User: The target is a mitochondrial-like 28S ribosomal protein S6 from Enteropneusta, possibly just one domain of it. The binder is a nanobody, and numbering runs sequentially along each chain.

Target sequence: MPRYEMALIFRALNRSETISAMKRVGESVIERGGQIRTIENLGEKDLPFKMVAHSQGYRRGRYIVMEFDGKPSIVSSMVEYLRRDVDVIRPAITKLRPFLNKTMECDGPKKIAPPRSLSDTM

Starting nanobody: QVQLVESGGGLVQPGGSLRLSCAASRSISDFLDAGWYRQAPGKERESVASHYIGGKKNYADSVKGRFTISRDNAKNTVYLQMNSLKPEDTAVYYCTTIEEDDLSNSWGQGTQVTVSS

Backbone model:
């Protein structure tokens, strides 16, 4: 199955609210047949510009990154679901490139995508 | 930090069965998700099965109907029952978990499964 990165900006939730929101998002990935690899809370940050979501404006957000495996069909379904979640300011899902011989990575013979030089130089 | 120890791997003939176990160092009732990945030589690690805390189970298409994931909370163990094994199932199998309370994830060190005649 392809691997994806989900990059989410939530409104500035507290710790408990953030965990609850991430459980909801994770459950939605699982329900669609995905499997979660990692979740990382990158913290609350100023947004690069005022963002509007759900008829509210935001200047700060909480950044979360999740890696998951799933069929391509779950990507559009997840984006549609996330746009309707009132705690989500911005959803984005990006396909990750396979690592060529890394290694796996890490320094063995091979792993990350572009620049191609990184994935090829293992 | 949760420690995960896989066991139950080995050499088996095609058509055979194995049950993998993943013993956790703390209660698995606190896991949001528990699952299995595998990695064959020269390939990327791929998903095999997952068991969400609400009971939902997911399987890769290549193993549906042959593999069953389960949890035994009393033993703090996640299982993968593998039936009708094929040479293509040969890989190192890794247990993985995501904890409910802080969403941290852990991986085991892996157990080798080899299917050959």
């Amino acid at each position: 199955m392809p691997r994806y990165e989900m990059a989410l900006i939530f409104r500035a939730l507290n710790r408990s609210e953030t965990i609850s929101a991430m459980k909801r998002v994770g459950e939605s990935v699982i329900e669609r047949g995905g499997q979660i690899r990692t979740i990382e809370n990158l913290g609350e940050k100023d947004l690069p510009f005022k963002m509007v979501a759900h008829s509210q404006g935001y200047r700060r957000g909480r950044y979360i990154v999740m890696e998951f495996d799933g069929k391509p069909s779950i990507v559009s379904s997840m984006v549609e679901y996330l746009r309707r979640d009132v705690d989500v300011i911005r959803p984005a899902i990006t396909k990750l490139r396979p690592f060529l011989n890394k290694t796996m990575e890490c320094d063995g013979p091979k792993k990350i995508a572009p620049p191609r030089s990184l994935s090829d130089t293992m | 930090q949760v420690q995960l120890v896989e066991s139950g791997g080995g050499l088996v003939q095609p058509g055979g069965s194995l049950r993998l176990s993943c013993a956790a160092s703390r209660s698995i009732s606190d896991f949001l998700d528990a699952g299995w990945y595998r990695q064959a030589p020269g390939k990327e690690r791929e998903s095999v099965a997952s068991h969400y805390i609400g009971g939902k189970k997911n399987y890769a298409d290549s193993v549906k109907g042959r593999f069953t994931i389960s949890r035994d909370n009393a033993k703090n163990t996640v299982y993968l029952q593998m039936n009708s094994l094929k040479p293509e199932d040969t890989a190192v199998y890794y247990c993985t978990t995501i904890e409910e309370d802080d969403l941290s994830n852990s991986w085991g060190q892996g157990t080798q499964v080899t299917v050959s005649s």

Where is the site?

Reply: It spans a helical face of the target, from Arg15 to Glu31, and neighboring strand residues, mainly Gln35 to Asn41. The structures are computed rather than measured, so every effect on binding is a prediction.

User: Is binding to the target diminished in the nanobody's Leu32Phe/Tyr52Leu/Leu103Phe variant?

Reply: No, predicted binding is greatly enhanced. In CDR1, Leu32 rests against target Lys23, whereas Phe32 also reaches target Met22 and Ile39. In CDR3, Phe103 keeps leucine's contacts with target Met22 and Ile39 and adds Asn41. In CDR2, Leu52 lies against target Gly26 and Glu27, where tyrosine meets Glu27 and Ile30.

Two aromatic rings converging on one hydrophobic patch plausibly outweigh the loss of framework hydrogen bonds to target Gln35, although no single change can take the credit. All three enter the baseline.

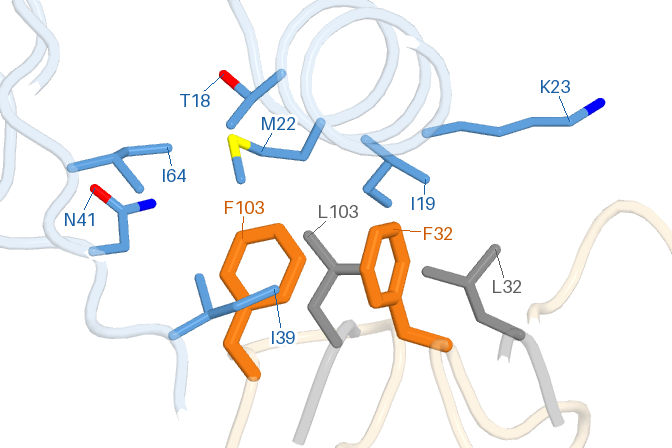
Leu103Phe and Leu32Phe near target Met22, Lys23, Ile39 and Asn41, with old side chains gray, new ones orange and target residues blue. Throughout, dashed lines are the polar contacts of just the one model drawn; the text follows the consensus of the predictions, so the two can differ.

User: Is it correct to say that Phe32Tyr/Glu100Leu/Phe103Ser outperforms that baseline?

Reply: Incorrect; it is predicted to underperform badly. No reliable binding pose emerges, so the new contacts are unknown. Serine removes the ring covering target Met22 and Ile39, tyrosine brings a hydroxyl toward the same nonpolar patch, and leucine replaces a glutamate lying against target Ile19. Poorer coverage of the patch is a reasonable suspect.

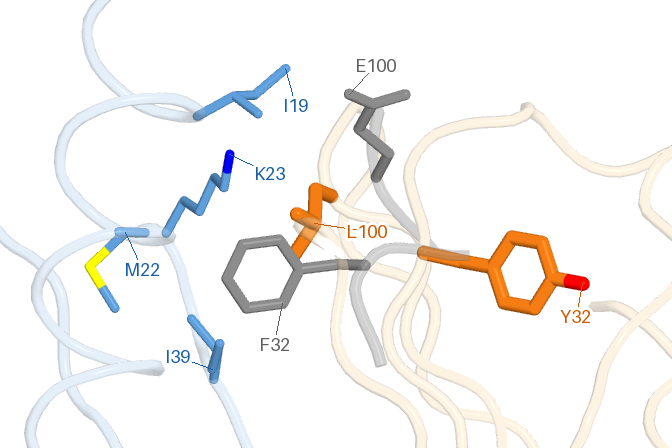
Phe32Tyr and Glu100Leu laid onto the earlier design's pose, beside target Ile19, Met22, Lys23 and Ile39.

User: Quick sanity check on Lys57Thr/Glu100Lys: gain, loss, or wash?

Reply: A large predicted gain, and both changes join the baseline. Binder position 57 in CDR2 only grazes target Ile30 either way, and position 100 in CDR3 stays against target Ile19 despite its reversed charge. The contacts do not explain the improvement.

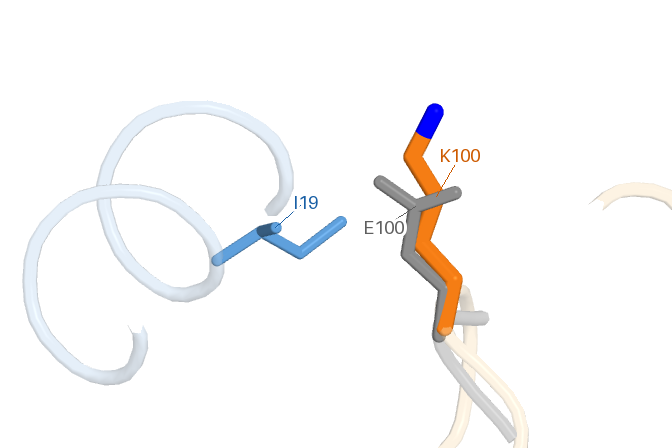
Glu100Lys beside target Ile19, with the old binder laid onto the new pose.

User: Is binding diminished in the Lys56Gly/Asn58Ser/Asp101Glu variant?

Reply: Yes, sharply diminished in the prediction. Binder Lys56 lies along target Glu27 and Glu31 and forms a salt bridge with the latter, while glycine merely brushes target Ile30. Ser58 keeps asparagine's hydrogen bond to the backbone of target Gly34 but loses the one to Gly33. Glu101 gains a backbone hydrogen bond with target Arg15, and the pose moves. Removing a positive side chain from the helix's acidic end may be costly.

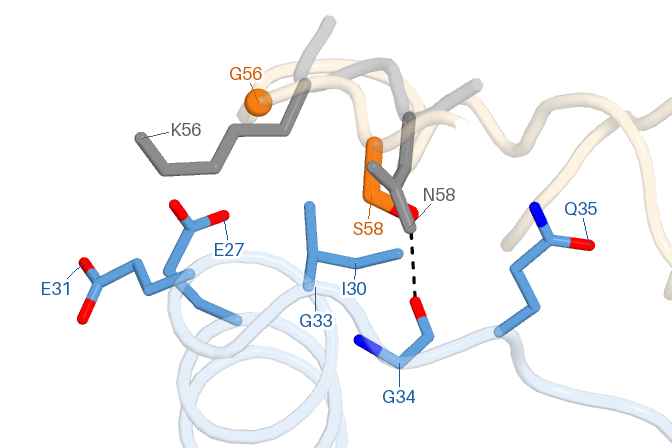
Asn58Ser and Lys56Gly near target Glu27, Ile30, Glu31, Gly33 and Gly34.

User: Is it correct that Ile98Val/Ser104Ala outperforms the baseline?

Reply: No, it is expected to fall far short. In CDR3, Ile98 sits against target Thr38 and Ile39, and Ser104 skims target Thr121. Neither smaller replacement holds a steady contact, and binder Lys100 also loses target Ile19. The trimmed loop may fit less snugly.

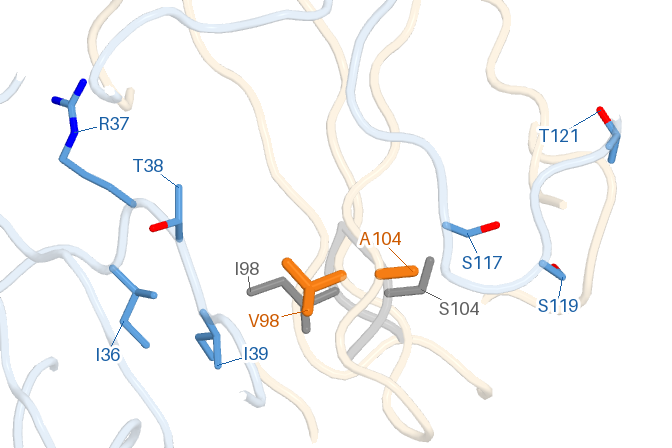
Ile98Val and Ser104Ala with target Thr38, Ile39 and Thr121.

User: Leu52Ile/Gly54Lys: gain, loss, or wash?

Reply: A large computed loss. Ile52 keeps leucine's contacts with target Gly26 and Glu27 and adds Lys23, Ile30 and Ile36. Lys54 makes a backbone hydrogen bond with target Lys23, which glycine hardly reaches, while binder Ile53 loses its contact there. The contacts offer no clear explanation, and they show that touching more residues need not help.

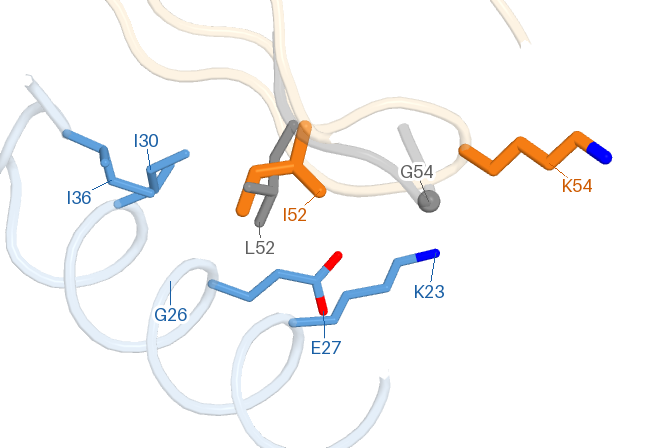
Leu52Ile and Gly54Lys among target Lys23, Gly26, Glu27, Ile30 and Ile36.

User: Does Phe32Leu/Ser104Pro/Asn105Gln diminish binding?

Reply: Yes, modelled binding is much weaker. Leu32 retains target Lys23 but gives up the ring's contacts with Met22 and Ile39. Pro104 loses serine's faint touch on target Thr121, Gln105 gains a hydrogen bond to the backbone of target Arg37, and the binder shifts. Lost hydrophobic packing could be responsible, as could proline's restriction of the CDR3 backbone.

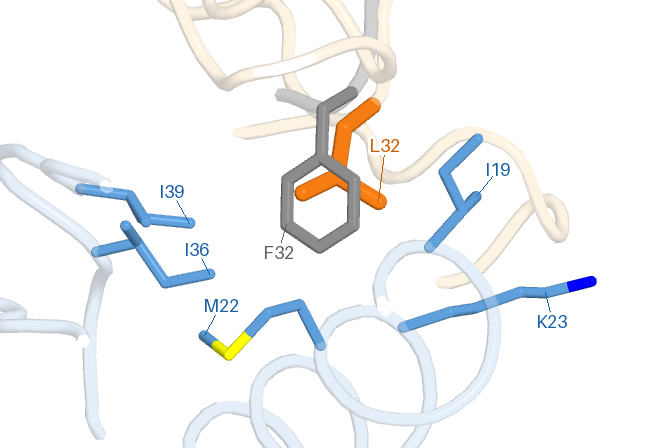
Phe32Leu facing target Met22, Lys23 and Ile39.

User: Is it fair to say that Leu52Ile/Ile53Leu/Asn58Val beats the baseline?

Reply: No, it is predicted to do far worse, with no dependable pose. In the baseline, binder Leu52 and Ile53 fit against the target helix, and Asn58 hydrogen bonds to the backbone of target Gly33 and Gly34. Valine's side chain cannot make such bonds, and altered branching at the other two positions may disturb how CDR2 sits.

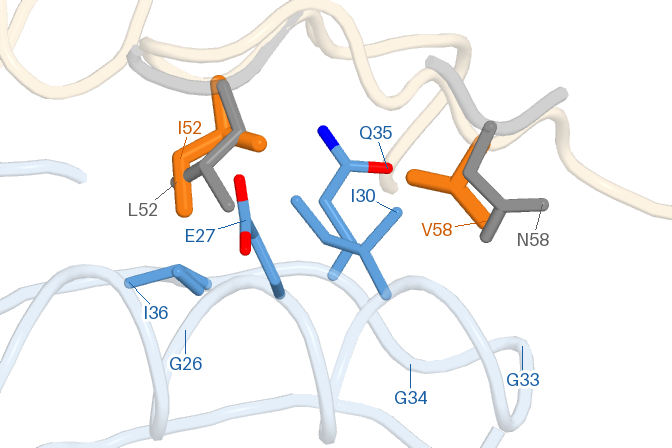
Asn58Val and Leu52Ile with target Gly26, Glu27, Ile30, Gly33 and Gly34.

User: Quick check on Arg26Gln/Glu99Ser: gain, loss, or wash?

Reply: A large predicted loss. Neither binder position, 26 in CDR1 or 99 in CDR3, has a lasting target contact before or after, yet the pose changes. Direct contacts cannot account for this, though an effect on loop shape is possible.

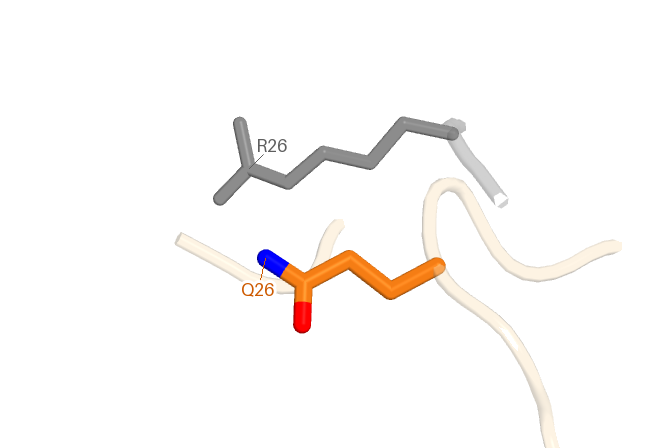
Arg26Gln, with the old binder laid onto the new pose and no target residue close enough to draw.

User: Is binding diminished with Asp102Gly/Phe103Met?

Reply: Yes, it is expected to drop steeply, and the binder cannot be placed with confidence. Baseline Asp102 only brushes target Met122, but Phe103 nestles against target Thr18, Met22 and Ile39. Methionine is hydrophobic but lacks a flat, rigid ring, and a neighboring glycine may loosen the loop.

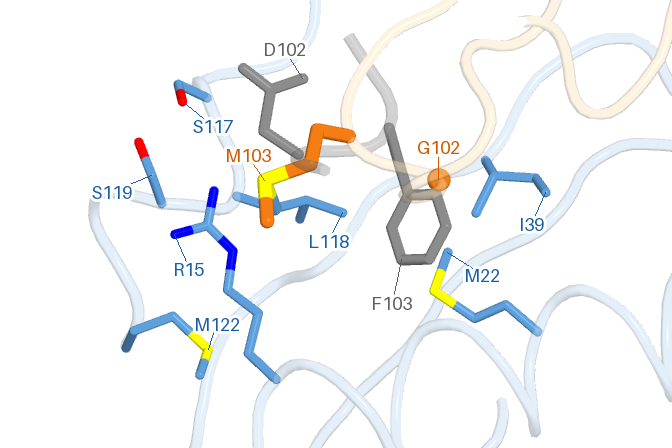
Phe103Met and Asp102Gly near target Arg15, Met22, Ile39 and Met122.

User: Is it correct that Arg26Lys/Asn58Arg/Asp101Asn outperforms the baseline?

Reply: Incorrect; it trails far behind in the prediction. Arg58 hydrogen bonds to target Gln35, replacing asparagine's bonds to the backbone of target Gly33 and Gly34, and the pose moves. Binder position 26 still has no steady contact, and 101 still skims target Arg15 and Ile19. The long arginine may suit this glycine turn poorly, but its effect is not isolated.

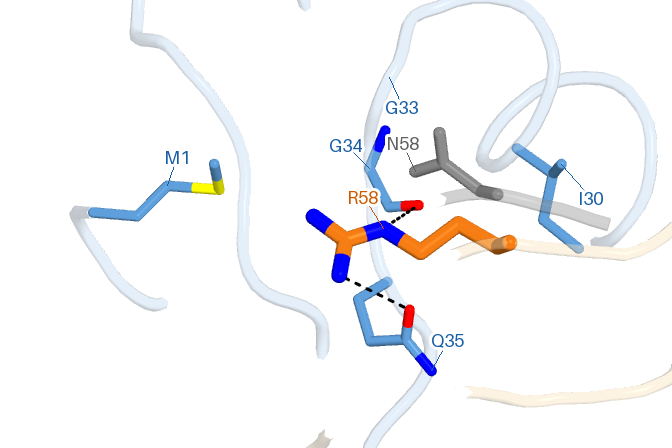
Asn58Arg beside target Ile30, Gly33, Gly34 and Gln35.

User: And Asp33Leu/Asp101Glu/Asn105Gln: gain, loss, or wash?

Reply: A predicted gain, so all three join the baseline. Each turns a marginal contact into a definite one. In CDR1, Leu33 sets a nonpolar side chain against target Ile36. In CDR3, the longer Glu101 forms a salt bridge with target Arg15, and Gln105 hydrogen bonds to the backbone of target Arg37. The pose adjusts, bringing binder Leu52 onto target Ile30 while giving up hydrogen bonds to target Gly33 and Gln35.

Asp101Glu and Asn105Gln each also appear in a much poorer variant, so a combined result is no verdict on its individual changes.

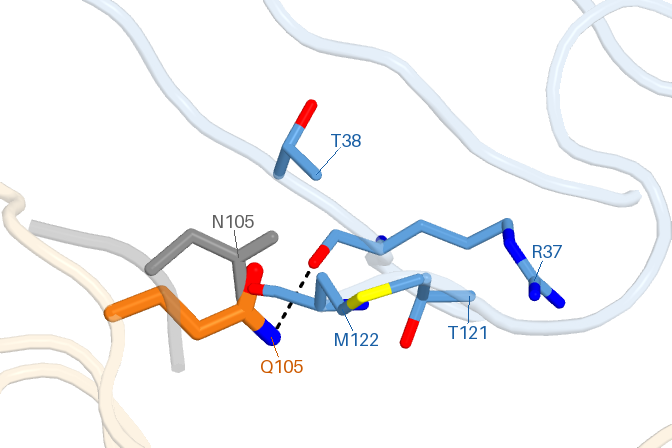
Asn105Gln next to target Arg37 and Thr38.

User: Is binding diminished in the Ile53Leu/Asn58Thr/Ile98Thr variant?

Reply: No, predicted binding is about the same, and the baseline stays. Leu53 keeps isoleucine's contact with target Lys23. Thr58 remains against target Ile30 but loses the hydrogen bond to Gly34, suggesting that this bond is dispensable here. Binder Ile98 only grazes target Arg37 and Thr38 in this baseline, so threonine's lack of contact may cost little.

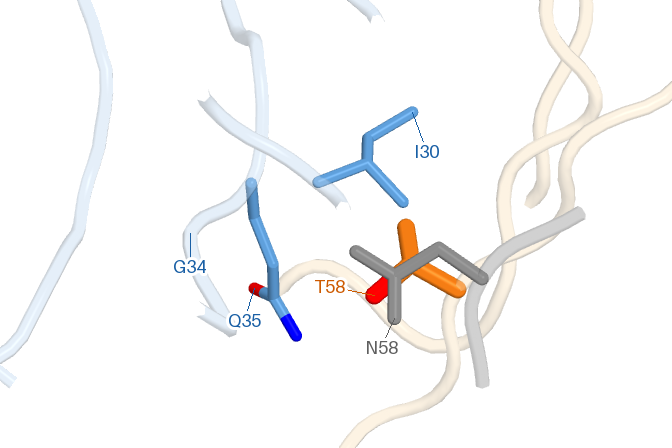
Asn58Thr with target Ile30, Gly34 and Gln35.

User: Would it be correct to say that Gly54Ser/Lys56Arg/Phe103His outperforms the baseline?

Reply: No, it is computed to be far worse and has no trustworthy pose. Histidine puts a smaller, more polar ring where Phe103 meets target Thr18, Met22, Ile39 and Asn41, which may weaken the packing. Arginine keeps the charge that binder Lys56 offers target Glu31 but changes its geometry, and serine adds bulk near target Lys23. Any of these could contribute.

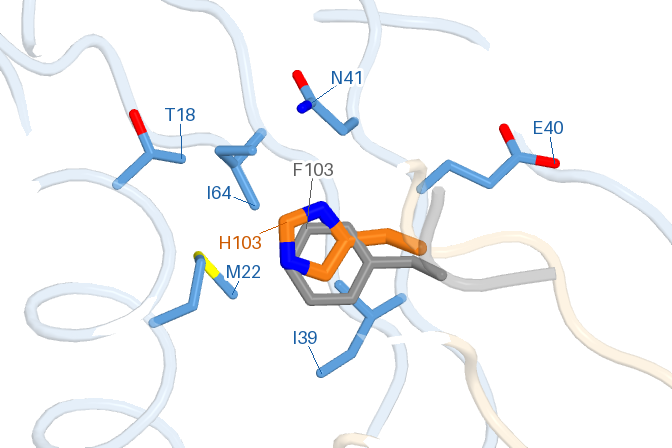
Phe103His among target Thr18, Met22, Ile39 and Asn41.

User: Sanity check on Leu33Asp/Ile53Gly/Phe103Tyr: gain, loss, or wash?

Reply: A large modelled loss, again without a reliable pose. Aspartate returns a charge to the position facing target Ile36, glycine removes the side chain resting on target Lys23, and tyrosine adds a hydroxyl to the ring beside target Met22 and Ile39. All three plausibly erode nonpolar packing.

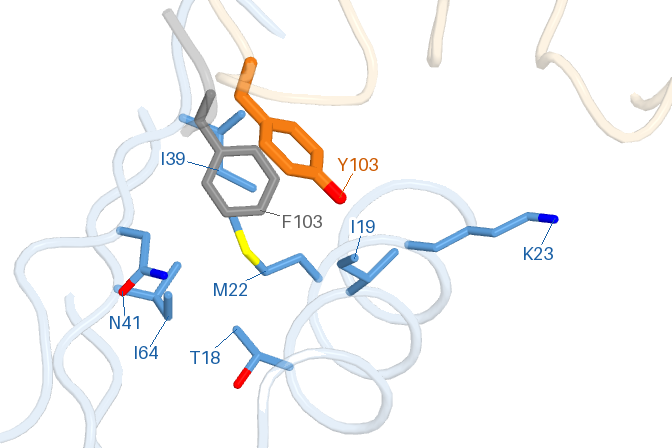
Phe103Tyr near target Thr18, Met22, Ile39, Asn41 and Ile64.

User: Is binding diminished by Phe32Met/Glu101Ser?

Reply: Yes, predicted binding falls greatly. Met32 keeps target Met22 but loses the ring's contacts with Lys23 and Ile39. Ser101 scarcely reaches target Arg15, and the salt bridge disappears. Either loss could matter, and new contacts elsewhere, including binder Phe103 against target Ile64, apparently do not compensate.

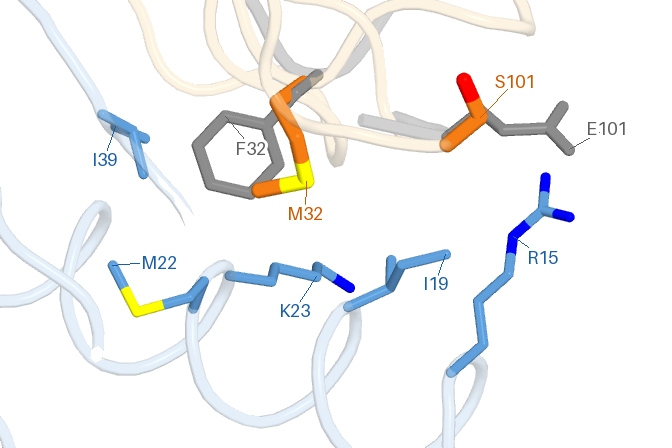
Phe32Met and Glu101Ser with target Arg15, Met22, Lys23 and Ile39.

User: Which design comes out best overall?

Reply: The one carrying Leu32Phe/Asp33Leu/Tyr52Leu/Lys57Thr/Glu100Lys/Asp101Glu/Leu103Phe/Asn105Gln. It is predicted to bind far better than the starting nanobody, and its interface is modelled with confidence.

Its sequence: QVQLVESGGGLVQPGGSLRLSCAASRSISDFFLAGWYRQAPGKERESVASHLIGGKTNYADSVKGRFTISRDNAKNTVYLQMNSLKPEDTAVYYCTTIEKEDFSQSWGQGTQVTVSS

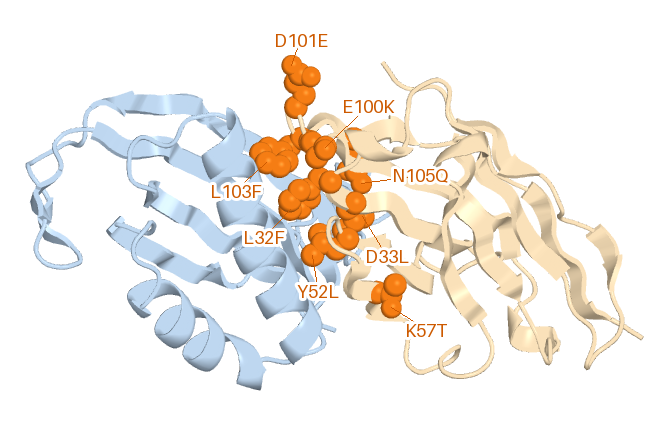
The whole final complex, with the target pale blue, the binder pale orange and side chains that differ from the start as orange spheres.

User: What does this target want from a binder?

Reply: The predictions favor a hydrophobic center with polar partners around it, though each position's role is inferred from grouped changes. Binder Phe32 and Phe103 share target Met22 and Ile39. Leu33 covers target Ile36, while Leu52 and an aliphatic residue at 53 lie along the helix.

At the edges, they favor complementary charges with enough reach: binder Lys56 for target Glu31, and binder Glu101 for target Arg15. Binder Gln105 supplies a hydrogen bond to the strand's backbone. Binder Thr57 and Lys100 are favored together for unclear reasons, and position 58 accommodates asparagine or threonine.

Above all, the predictions argue against replacing either phenylalanine, since every variant that does so fares far worse, even with another aromatic ring. They also discourage removing the salt bridges, putting isoleucine at binder position 52, or assuming that a loop residue without target contacts is free to change.